# Antibody mutations at the surface of a cupin domain

The target is a bacterial cupin type-2 domain-containing protein.

Target sequence: MKVLTLADFQQFSSEKMKKNNLFQTPRFFCDIYCFEPGQEQKGHIHGEQDKVYIVLEGEGTFQVGSEKQVLRPGQGTMAPAGDEHGVKNHTQQRLKVLVFVAPNQA

Starting antibody Fv, with VH and VL each numbered sequentially: VH: EVHLLESGGNLVQPGGSLRLSCAASGFTFSRYSMSWVRQAPGKGLEWVSGVSRTSKYIDYADAVKGRFTITRDNSKNTLYLQMNSLRAEDTAIYYCAKVQIYDDNPMIDSWGQGTLVTVSS VL: DIQMTQSPSSLSASVGDRVTITCQASQDIGTELAWYQQKPGKAPELRIYDDDKLHTGVPSRFSGSGSGTDFTFTISSLQPEDIATYYCQQNYGRTWTFGPGTKVDIK

In silico complex, binder last:
């Protein structure tokens, strides 16, 4: 049984948002995205992967398709394959987001 | 080992048509988005078009919209580019490109050797 | 379309030198940037993706950095086999664009 401690995977970068990998297999990957204030992952459209976002700490603006909403800790959303998706930390607090993507294309 | 082999490049007059093919092997073709990238002689790289795994999403560079059609046949592991209304500025080596999407970031992780298309009177 | 520029257009350096190439995007593209190496007469090959991630099998002397609009590609110790043209490429938008290229030679 692989056990990890989330605190060990919550690194930030002053230059850009940081992706911290928790688990990865041929079928999926699971990350924590860490955003300093104002950092973002700009929206784009890729392949045929579904992406789940769950806010762990802070709050951010999430885009799925043409919709944007602010999500807070304990809230989440899913970007279906083919939908534009992105995340912005519009606040002055750190944002941490659990991310799950399937399938993994490797 | 990933292998991409382009064919169909030829000399053609302006206004003519060509169909390029790219035979793929060494990977599960149906799991990857594919692209065409061209390079005019002595010039830089120019992205032409891309197609998603199931052809649900297709995009074209502005310079080729309405004239070029990208298609794929997953049962034959083959990517195609139908080029109509060819112009002199379409003269280039055309590369088949395999797109890996890793962690939401696409990249071209494999390229073919290219096929030369020459458009001149 | 998102326009990409590169500097310098060409350079010559000695074996062992540190080489730096810059790339600028016309808008903020986050980390959606890759770097390709094209040796004379050959097809391009991926070196860096997602701004700073090394593609499998690429020597550790290659690195990338930056975010937003300004990006840097570095060869820490230039080798004879690194003679090539290097291209940045944004993959943020639905359509992709390459920078004009930087030709690297050994003097």
């Amino acid at each position: 049984m692989k056990v990890l401690t989330l605190a060990d995977f919550q690194q930030f970068s002053s230059e850009k948002m940081k992706k911290n990998n928790l688990f990865q297999t041929p079928r999926f990957f699971c990350d924590i995205y860490c955003f300093e204030p104002g950092q973002e992952q700009k929206g784009h459209i890729h392949g045929e992967q579904d992406k789940v976002y769950i806010v762990l700490e802070g709050e951010g603006t999430f885009q799925v398709g043409s919709e944007k909403q602010v999500l807070r800790p304990g809230q989440g959303t899913m970007a279906p394959a083919g939908d534009e998706h992105g995340v912005k930390n519009h606040t002055q607090q750190r944002l941490k987001v659990l991310v799950f993507v399937a399938p993994n294309q490797a | 080992e990933v292998h991409l082999l382009e064919s169909g490049g030829n000399l053609v007059q302006p206004g003519g048509s060509l169909r390029l093919s790219c035979a793929a092997s060494g990977f599960t073709f149906s799991r990857y988005s594919m692209s065409w990238v061209r390079q005019a002689p002595g010039k830089g790289l120019e992205w032409v078009s891309g197609v998603s795994r199931t052809s649900k999403y297709i995009d074209y560079a502005d310079a080729v919209k309405g004239r070029f059609t990208i298609t794929r046949d997953n049962s034959k592991n083959t990517l195609y580019l139908q080029m109509n209304s060819l112009r002199a500025e379409d003269t280039a080596i055309y590369y088949c490109a395999k797109v890996q999407i890793y962690d939401d970031n696409p990249m071209i992780d494999s390229w073919g050797q290219g096929t030369l298309v020459t458009v001149s009177s | 379309d998102i326009q990409m520029t590169q500097s310098p257009s060409s350079l010559s350096a000695s074996v062992g030198d540190r080489v730096t190439i810059t790339c600028q995007a016309s808008q903020d593209i986050g980390t959606e940037l890759a770097w390709y190496q094209q040796k004379p007469g050959k097809a391009p090959e991926l070196r860096i993706y997602d701004d700073d991630k090394l593609h499998t099998g690429v020597p550790s002397r290659f690195s990338g950095s930056g975010s937003g609009t300004d990006f840097t590609f570095t060869i820490s110790s230039l080798q004879p086999e690194d003679i090539a043209t290097y291209y940045c490429q944004q993959n943020y938008g639905r359509t992709w664009t390459f920078g004009p290229g930087t030709k690297v030679d050994i003097k």

All structures, and all gains, losses and ties in binding, are computed rather than measured.

## VH Q100R

The VH Q100R variant is predicted to bind about as strongly as the template, the best design so far, which here is the starting Fv. In CDR-H3, Q100 only grazes Q105 and A106 at the end of the target chain. The longer arginine hydrogen-bonds to both backbones and lies against Q105, while VH D103 loses its packing on target K19. The added bonds bring no net benefit, and the mutation is not kept.

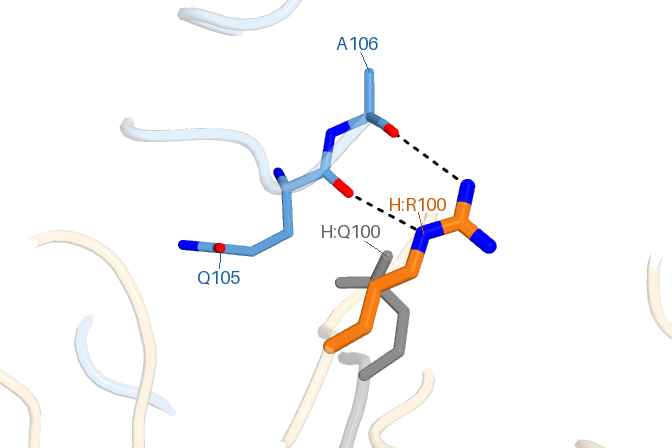
VH Q100R beside target Q105 and A106, with the old side chain gray, the new one orange and target residues blue. The close-ups each come from a single predicted structure, whose polar contacts are dashed; the discussion ignores those that don't recur across predictions.

## VH D103N/VL N91R

When VH D103N and VL N91R enter the binder together, predicted affinity falls. D103, in CDR-H3, forms a salt bridge and a backbone hydrogen bond with target K19 and rests on target F29, although it lies near the like-charged target D31. N91, in CDR-L3, only brushes target H46.

The variant yields no reliable bound structure. Loss of the D103 charge or crowding by the arginine could be responsible, and the pair does not separate them.

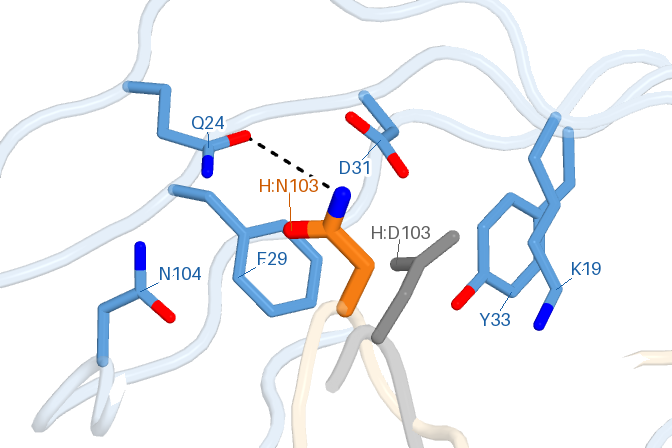
VH D103N with target K19, Q24, F29, D31, Y33 and N104.

## VH D103W

With VH D103W, the binder likely ranks below the template in predicted binding. Tryptophan might seem a good neighbor for target F29, but it is bulky and cannot form the salt bridge to target K19. Again the complex cannot be modelled with confidence. Both variants at this position remove the carboxylate, which suggests that pairing with the lysine matters.

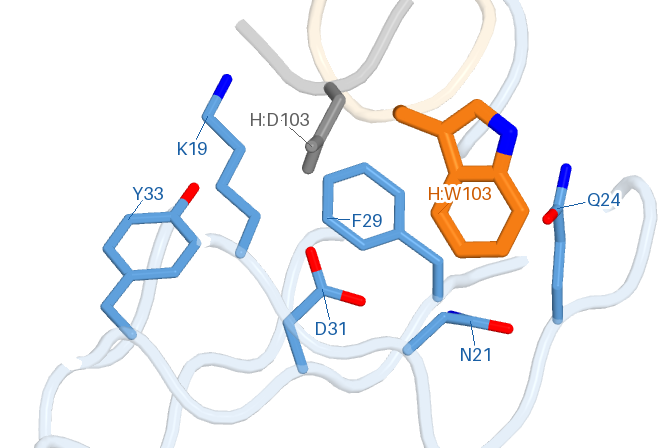
VH D103W with target K19, N21, Q24, F29, D31 and Y33.

## VH S52H

The VH S52H variant shows reduced binding in the prediction. S52, in CDR-H2, makes only slight contact with target E48, which its neighbors VH R53 and T54 hold through hydrogen bonds. No dependable structure emerges with histidine. Its ring may be too large to fit beside this cluster, so a residue that makes little contact need not have room to grow.

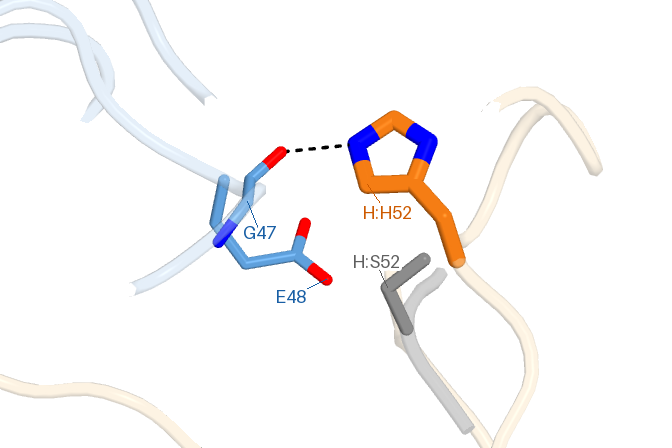
VH S52H beside target G47 and E48.

## VH D104N

In the calculations, VH D104N is predicted to weaken binding. This CDR-H3 aspartate forms a salt bridge with target K51, a hydrogen bond to target H85 and a backbone hydrogen bond with target H46. Asparagine has nearly the same shape but no charge, and the variant cannot be placed convincingly on the target. The negative charge therefore appears important among these lysine and histidine side chains.

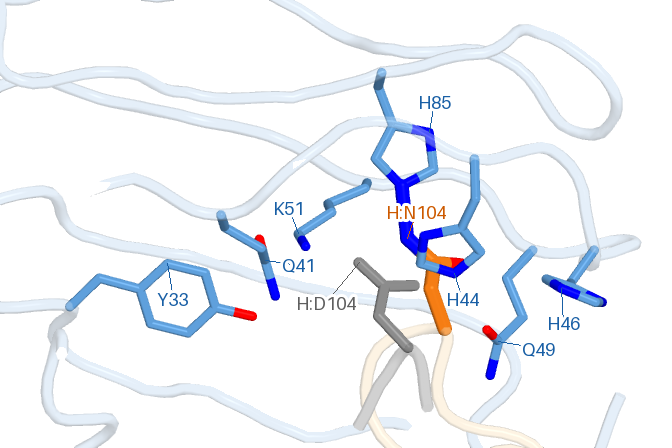
VH D104N with target Y33, Q41, H44, H46, Q49, K51 and H85.

## VH Y32H/Y102F

For binding the target, VH Y32H/Y102F is expected to leave the binder on par with the template. Y32, in CDR-H1, lies against target Q105 and hydrogen-bonds to its backbone. Histidine also packs on that glutamine and forms a hydrogen bond with it. In CDR-H3, phenylalanine at 102 settles against target Q24, which the tyrosine only skims, while VH I101 loses its packing on Q105. These modest exchanges seem to balance, and the template stands.

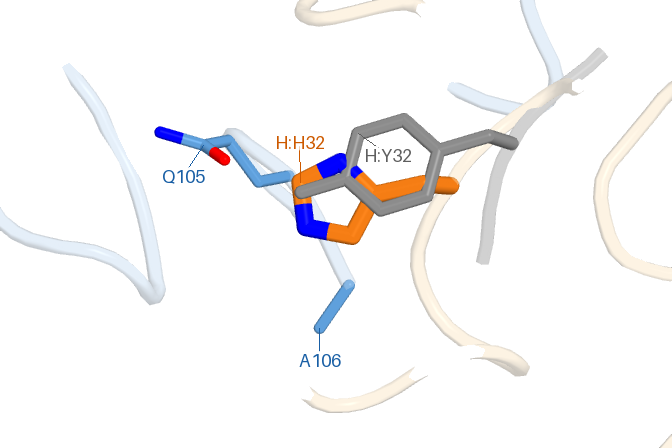
VH Y32H beside target Q105 and A106.

## VH Y32H/T54S

Evaluated next, VH Y32H/T54S is predicted to bind about as strongly as the template. The histidine again packs on and hydrogen-bonds to target Q105. In CDR-H2, serine lacks the methyl group of T54 and loses its packing on target E48, but keeps both the backbone and side-chain hydrogen bonds. The hydroxyl thus looks more useful than the methyl. Neither mutation is carried forward.

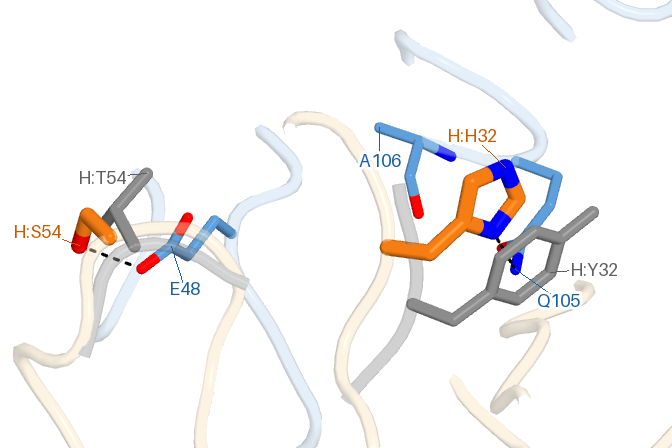
VH Y32H and T54S with target E48, Q105 and A106.

## VH D104E/VL R94F

Introducing VH D104E and VL R94F lowers predicted affinity. Glutamate retains the charge that D104 presents to target K51, but extends it by one methylene. Phenylalanine replaces a CDR-L3 arginine that rests on target I45. No trustworthy complex is obtained, and either mutation could be the cause. Together with D104N, the result is consistent with a site that needs both the charge and the short reach of aspartate.

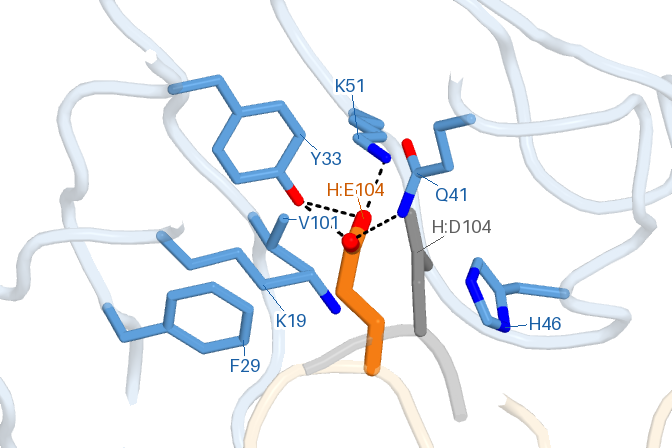
VH D104E with target K19, F29, Y33, Q41, H46, K51 and V101.

## VL E32Y

With VL E32Y, the binder likely ranks above the template in predicted binding. The CDR-L1 glutamate makes only glancing contact with target H44 and H46. Tyrosine packs against target K42 and H44 and hydrogen-bonds to the K42 backbone. Elsewhere, VH D103 gains a hydrogen bond to target Q41, and VH R53 one with target E48.

A broad ring with a polar tip probably suits this loop because it can both cover surface and reach the backbone. This variant becomes the template.

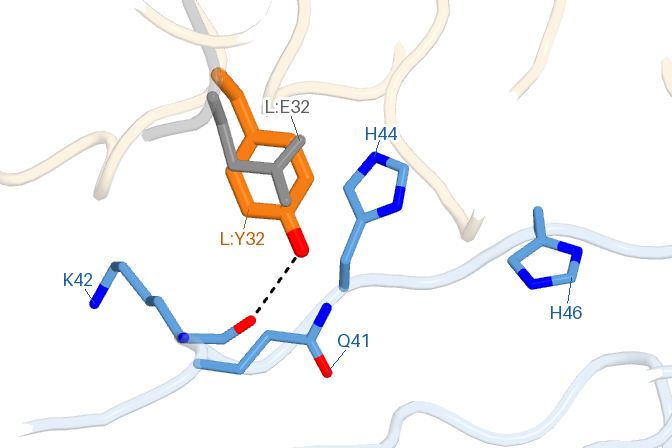
VL E32Y with target Q41, K42, H44 and H46.

## VH S33D

The VH S33D variant shows improved binding in the prediction. S33, in CDR-H1, has no persistent target contact, whereas aspartate accepts a hydrogen bond from target Q105. Nearby, VH R31 gains packing on target P26 and hydrogen bonds to the backbones of target N104 and A106.

A firmer hold on the end of the target chain apparently outweighs the loss of two salt bridges, VH R53 to target E48 and VL D50 to target K19, and of the bond from VH D103 to target Q41. The template now carries VH S33D and VL E32Y.

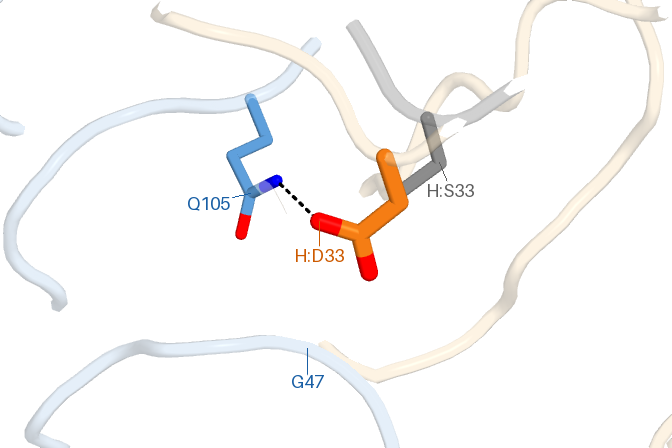
VH S33D beside target G47 and Q105.

## VH I101K

The calculations predict that VH I101K weakens binding. In the template, this CDR-H3 residue packs on target Q105 and makes backbone-to-backbone hydrogen bonds with Q105 and A106. Lysine keeps the packing but loses those bonds, and VH R31 loses contacts with target P26, N104 and Q105. A restored salt bridge from VH R53 to target E48 does not compensate. The branched isoleucine may hold the loop in a shape that allows backbone pairing, which a flexible, charged side chain does less well.

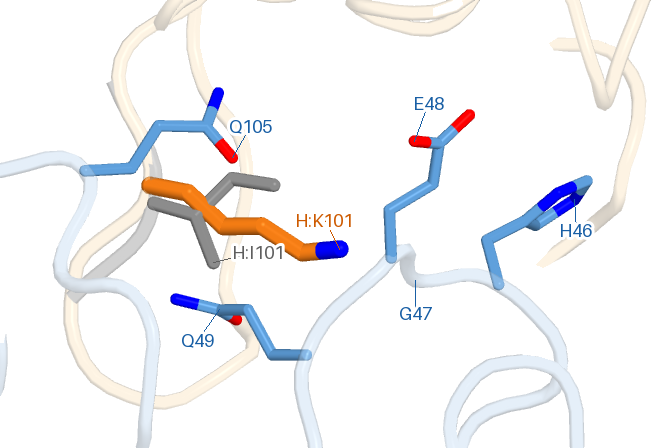
VH I101K with target H46, G47, E48, Q49 and Q105.

## VH T54S/VL W96L

In terms of predicted binding, VH T54S/VL W96L puts the binder level with the template. Serine once more preserves both hydrogen bonds to target E48 while giving up packing. In CDR-L3, W96 rests on target H46, and the smaller leucine makes no lasting contact. Neither packing interaction seems essential, although an unfavorable approach of VL K53 to target K16 also disappears and may offset a cost. The template is unchanged.

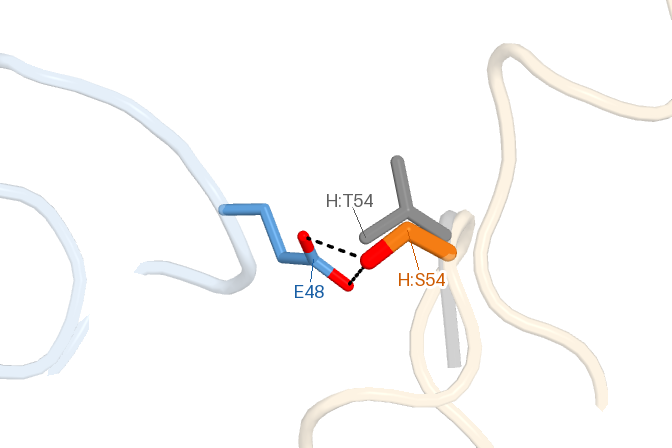
VH T54S beside target E48.

## VH Y32R

On evaluation, VH Y32R is predicted to bind about as strongly as the template. The tyrosine now packs on target Q105 and A106 and hydrogen-bonds to the A106 backbone. Arginine keeps only the hydrogen bond, and VH R31 loses contacts with target P26, N104 and Q105. The contacts alone do not explain why these losses are tolerated, but they suggest that the R31 losses were not the main problem in I101K. The arginine is not adopted.

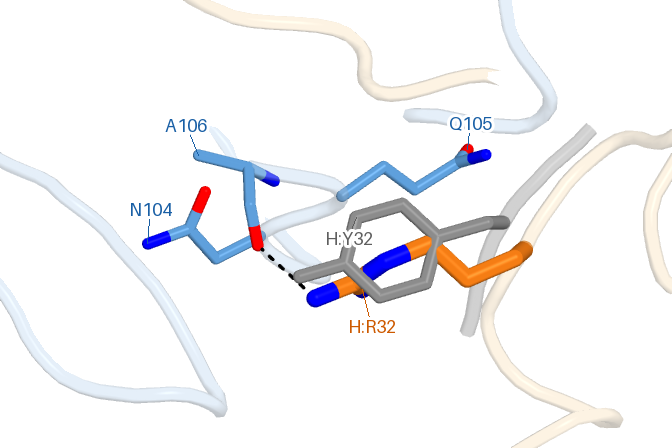
VH Y32R with target N104, Q105 and A106.

## VH Y32F/VL T31D

When VH Y32F and VL T31D are introduced, predicted affinity rises. Phenylalanine retains the packing on target Q105 and A106 but has no hydroxyl to bond to the backbone. In CDR-L1, T31 scarcely reaches target K16, whereas aspartate packs against it and forms a salt bridge. VL D50 also regains its salt bridge to target K19, and VH R53 gains packing on Q105.

Better charge pairing with the lysines is a plausible explanation, although neither mutation is tested alone. Both join the template.

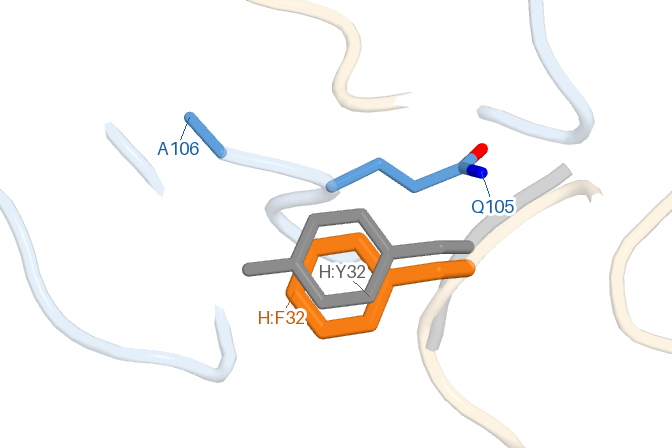
VH Y32F beside target Q105 and A106.

## VH R31K

With VH R31K, the binder likely ranks alongside the template in predicted binding. The CDR-H1 arginine packs on target P26 and hydrogen-bonds to the backbones of target P26, N104 and A106, while its own backbone bonds to Q105. Lysine gives up P26 and N104, keeps the bonds to Q105 and A106, and packs on Q105. The wider reach of the guanidinium group appears dispensable, but lysine offers no gain and R31 stays.

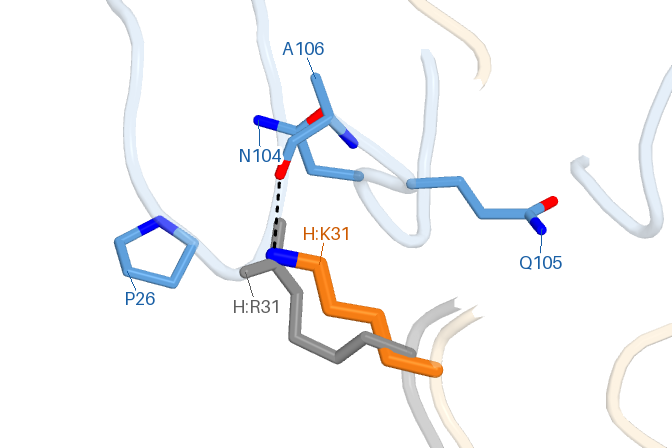
VH R31K with target P26, N104, Q105 and A106.

## VH T54V/S55T

The VH T54V/S55T variant shows reduced binding in the prediction. Valine resembles threonine in shape but lacks its hydroxyl. It keeps the backbone hydrogen bond to target E48 while losing the side-chain bond and the packing. Residue 55 stays at the fringe of E48 as either serine or threonine, and VH F32 loses its packing on target A106.

Since both T54S variants tolerate the loss of packing, the missing hydroxyl is the likeliest cause, though a contribution from S55T cannot be excluded.

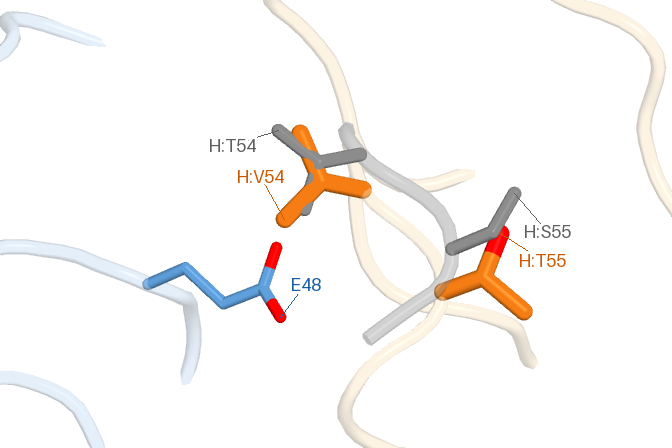
VH T54V and S55T beside target E48.

## VH V99I/VL D28K

In the calculations, VH V99I/VL D28K is predicted to weaken binding. V99, in CDR-H3, has a marginal contact with target Q105 that isoleucine does not sustain. D28, in CDR-L1, packs on target K42 and forms a salt bridge with it. Lysine replaces that attraction with a like charge and hardly meets K42, and VH R53 also loses its packing on Q105. The charge reversal is the more evident liability, but its effect is not isolated.

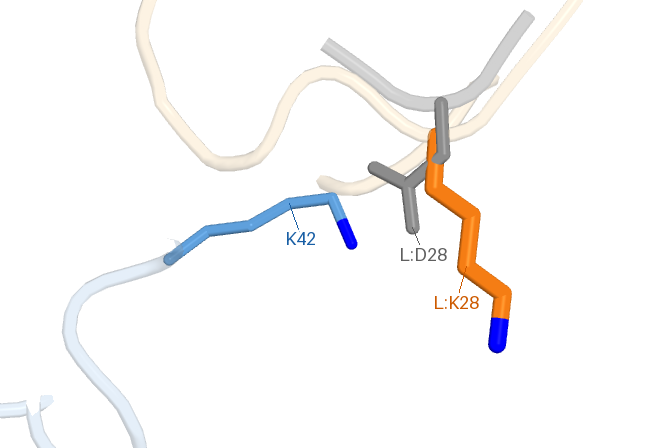
VL D28K beside target K42.

## What the target wants from a binder

The best design carries VH Y32F/S33D and VL T31D/E32Y. It is predicted to bind far better than the starting Fv, with moderate confidence in the modelled interface.

Final sequence: VH: EVHLLESGGNLVQPGGSLRLSCAASGFTFSRFDMSWVRQAPGKGLEWVSGVSRTSKYIDYADAVKGRFTITRDNSKNTLYLQMNSLRAEDTAIYYCAKVQIYDDNPMIDSWGQGTLVTVSS VL: DIQMTQSPSSLSASVGDRVTITCQASQDIGDYLAWYQQKPGKAPELRIYDDDKLHTGVPSRFSGSGSGTDFTFTISSLQPEDIATYYCQQNYGRTWTFGPGTKVDIK

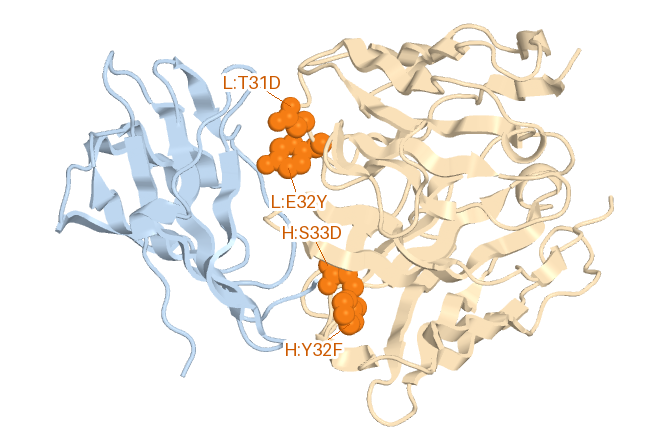
The final complex, with the target pale blue, the binder pale orange and the side chains that differ from the start as orange spheres.

The predictions favor acidic side chains opposite the target's lysines. VH D104 pairs with target K51, VH D103 and VL D50 with K19, VL D28 with K42, and VL D31, D51 and D52 with K16. The two CDR-H3 aspartates appear especially sensitive, since no variant that replaces either gives a credible complex.

Along the target's loops, the predictions favor a tyrosine at VL 32 against target H44 and H46, and a small residue at VH 52 and a hydroxyl at VH 54 beside target E48. Target Q105 and A106 are best served by an aspartate at VH 33 and the backbone pairing of VH I101. Neighboring positions are more permissive: VH 31 accepts arginine or lysine, and VH 32 accommodates several aromatic residues or arginine.

The predictions argue against neutralizing or enlarging VH D103 and D104, adding bulk at VH 52, removing the hydroxyl at VH 54, and placing lysine at VH 101 or opposite target K42.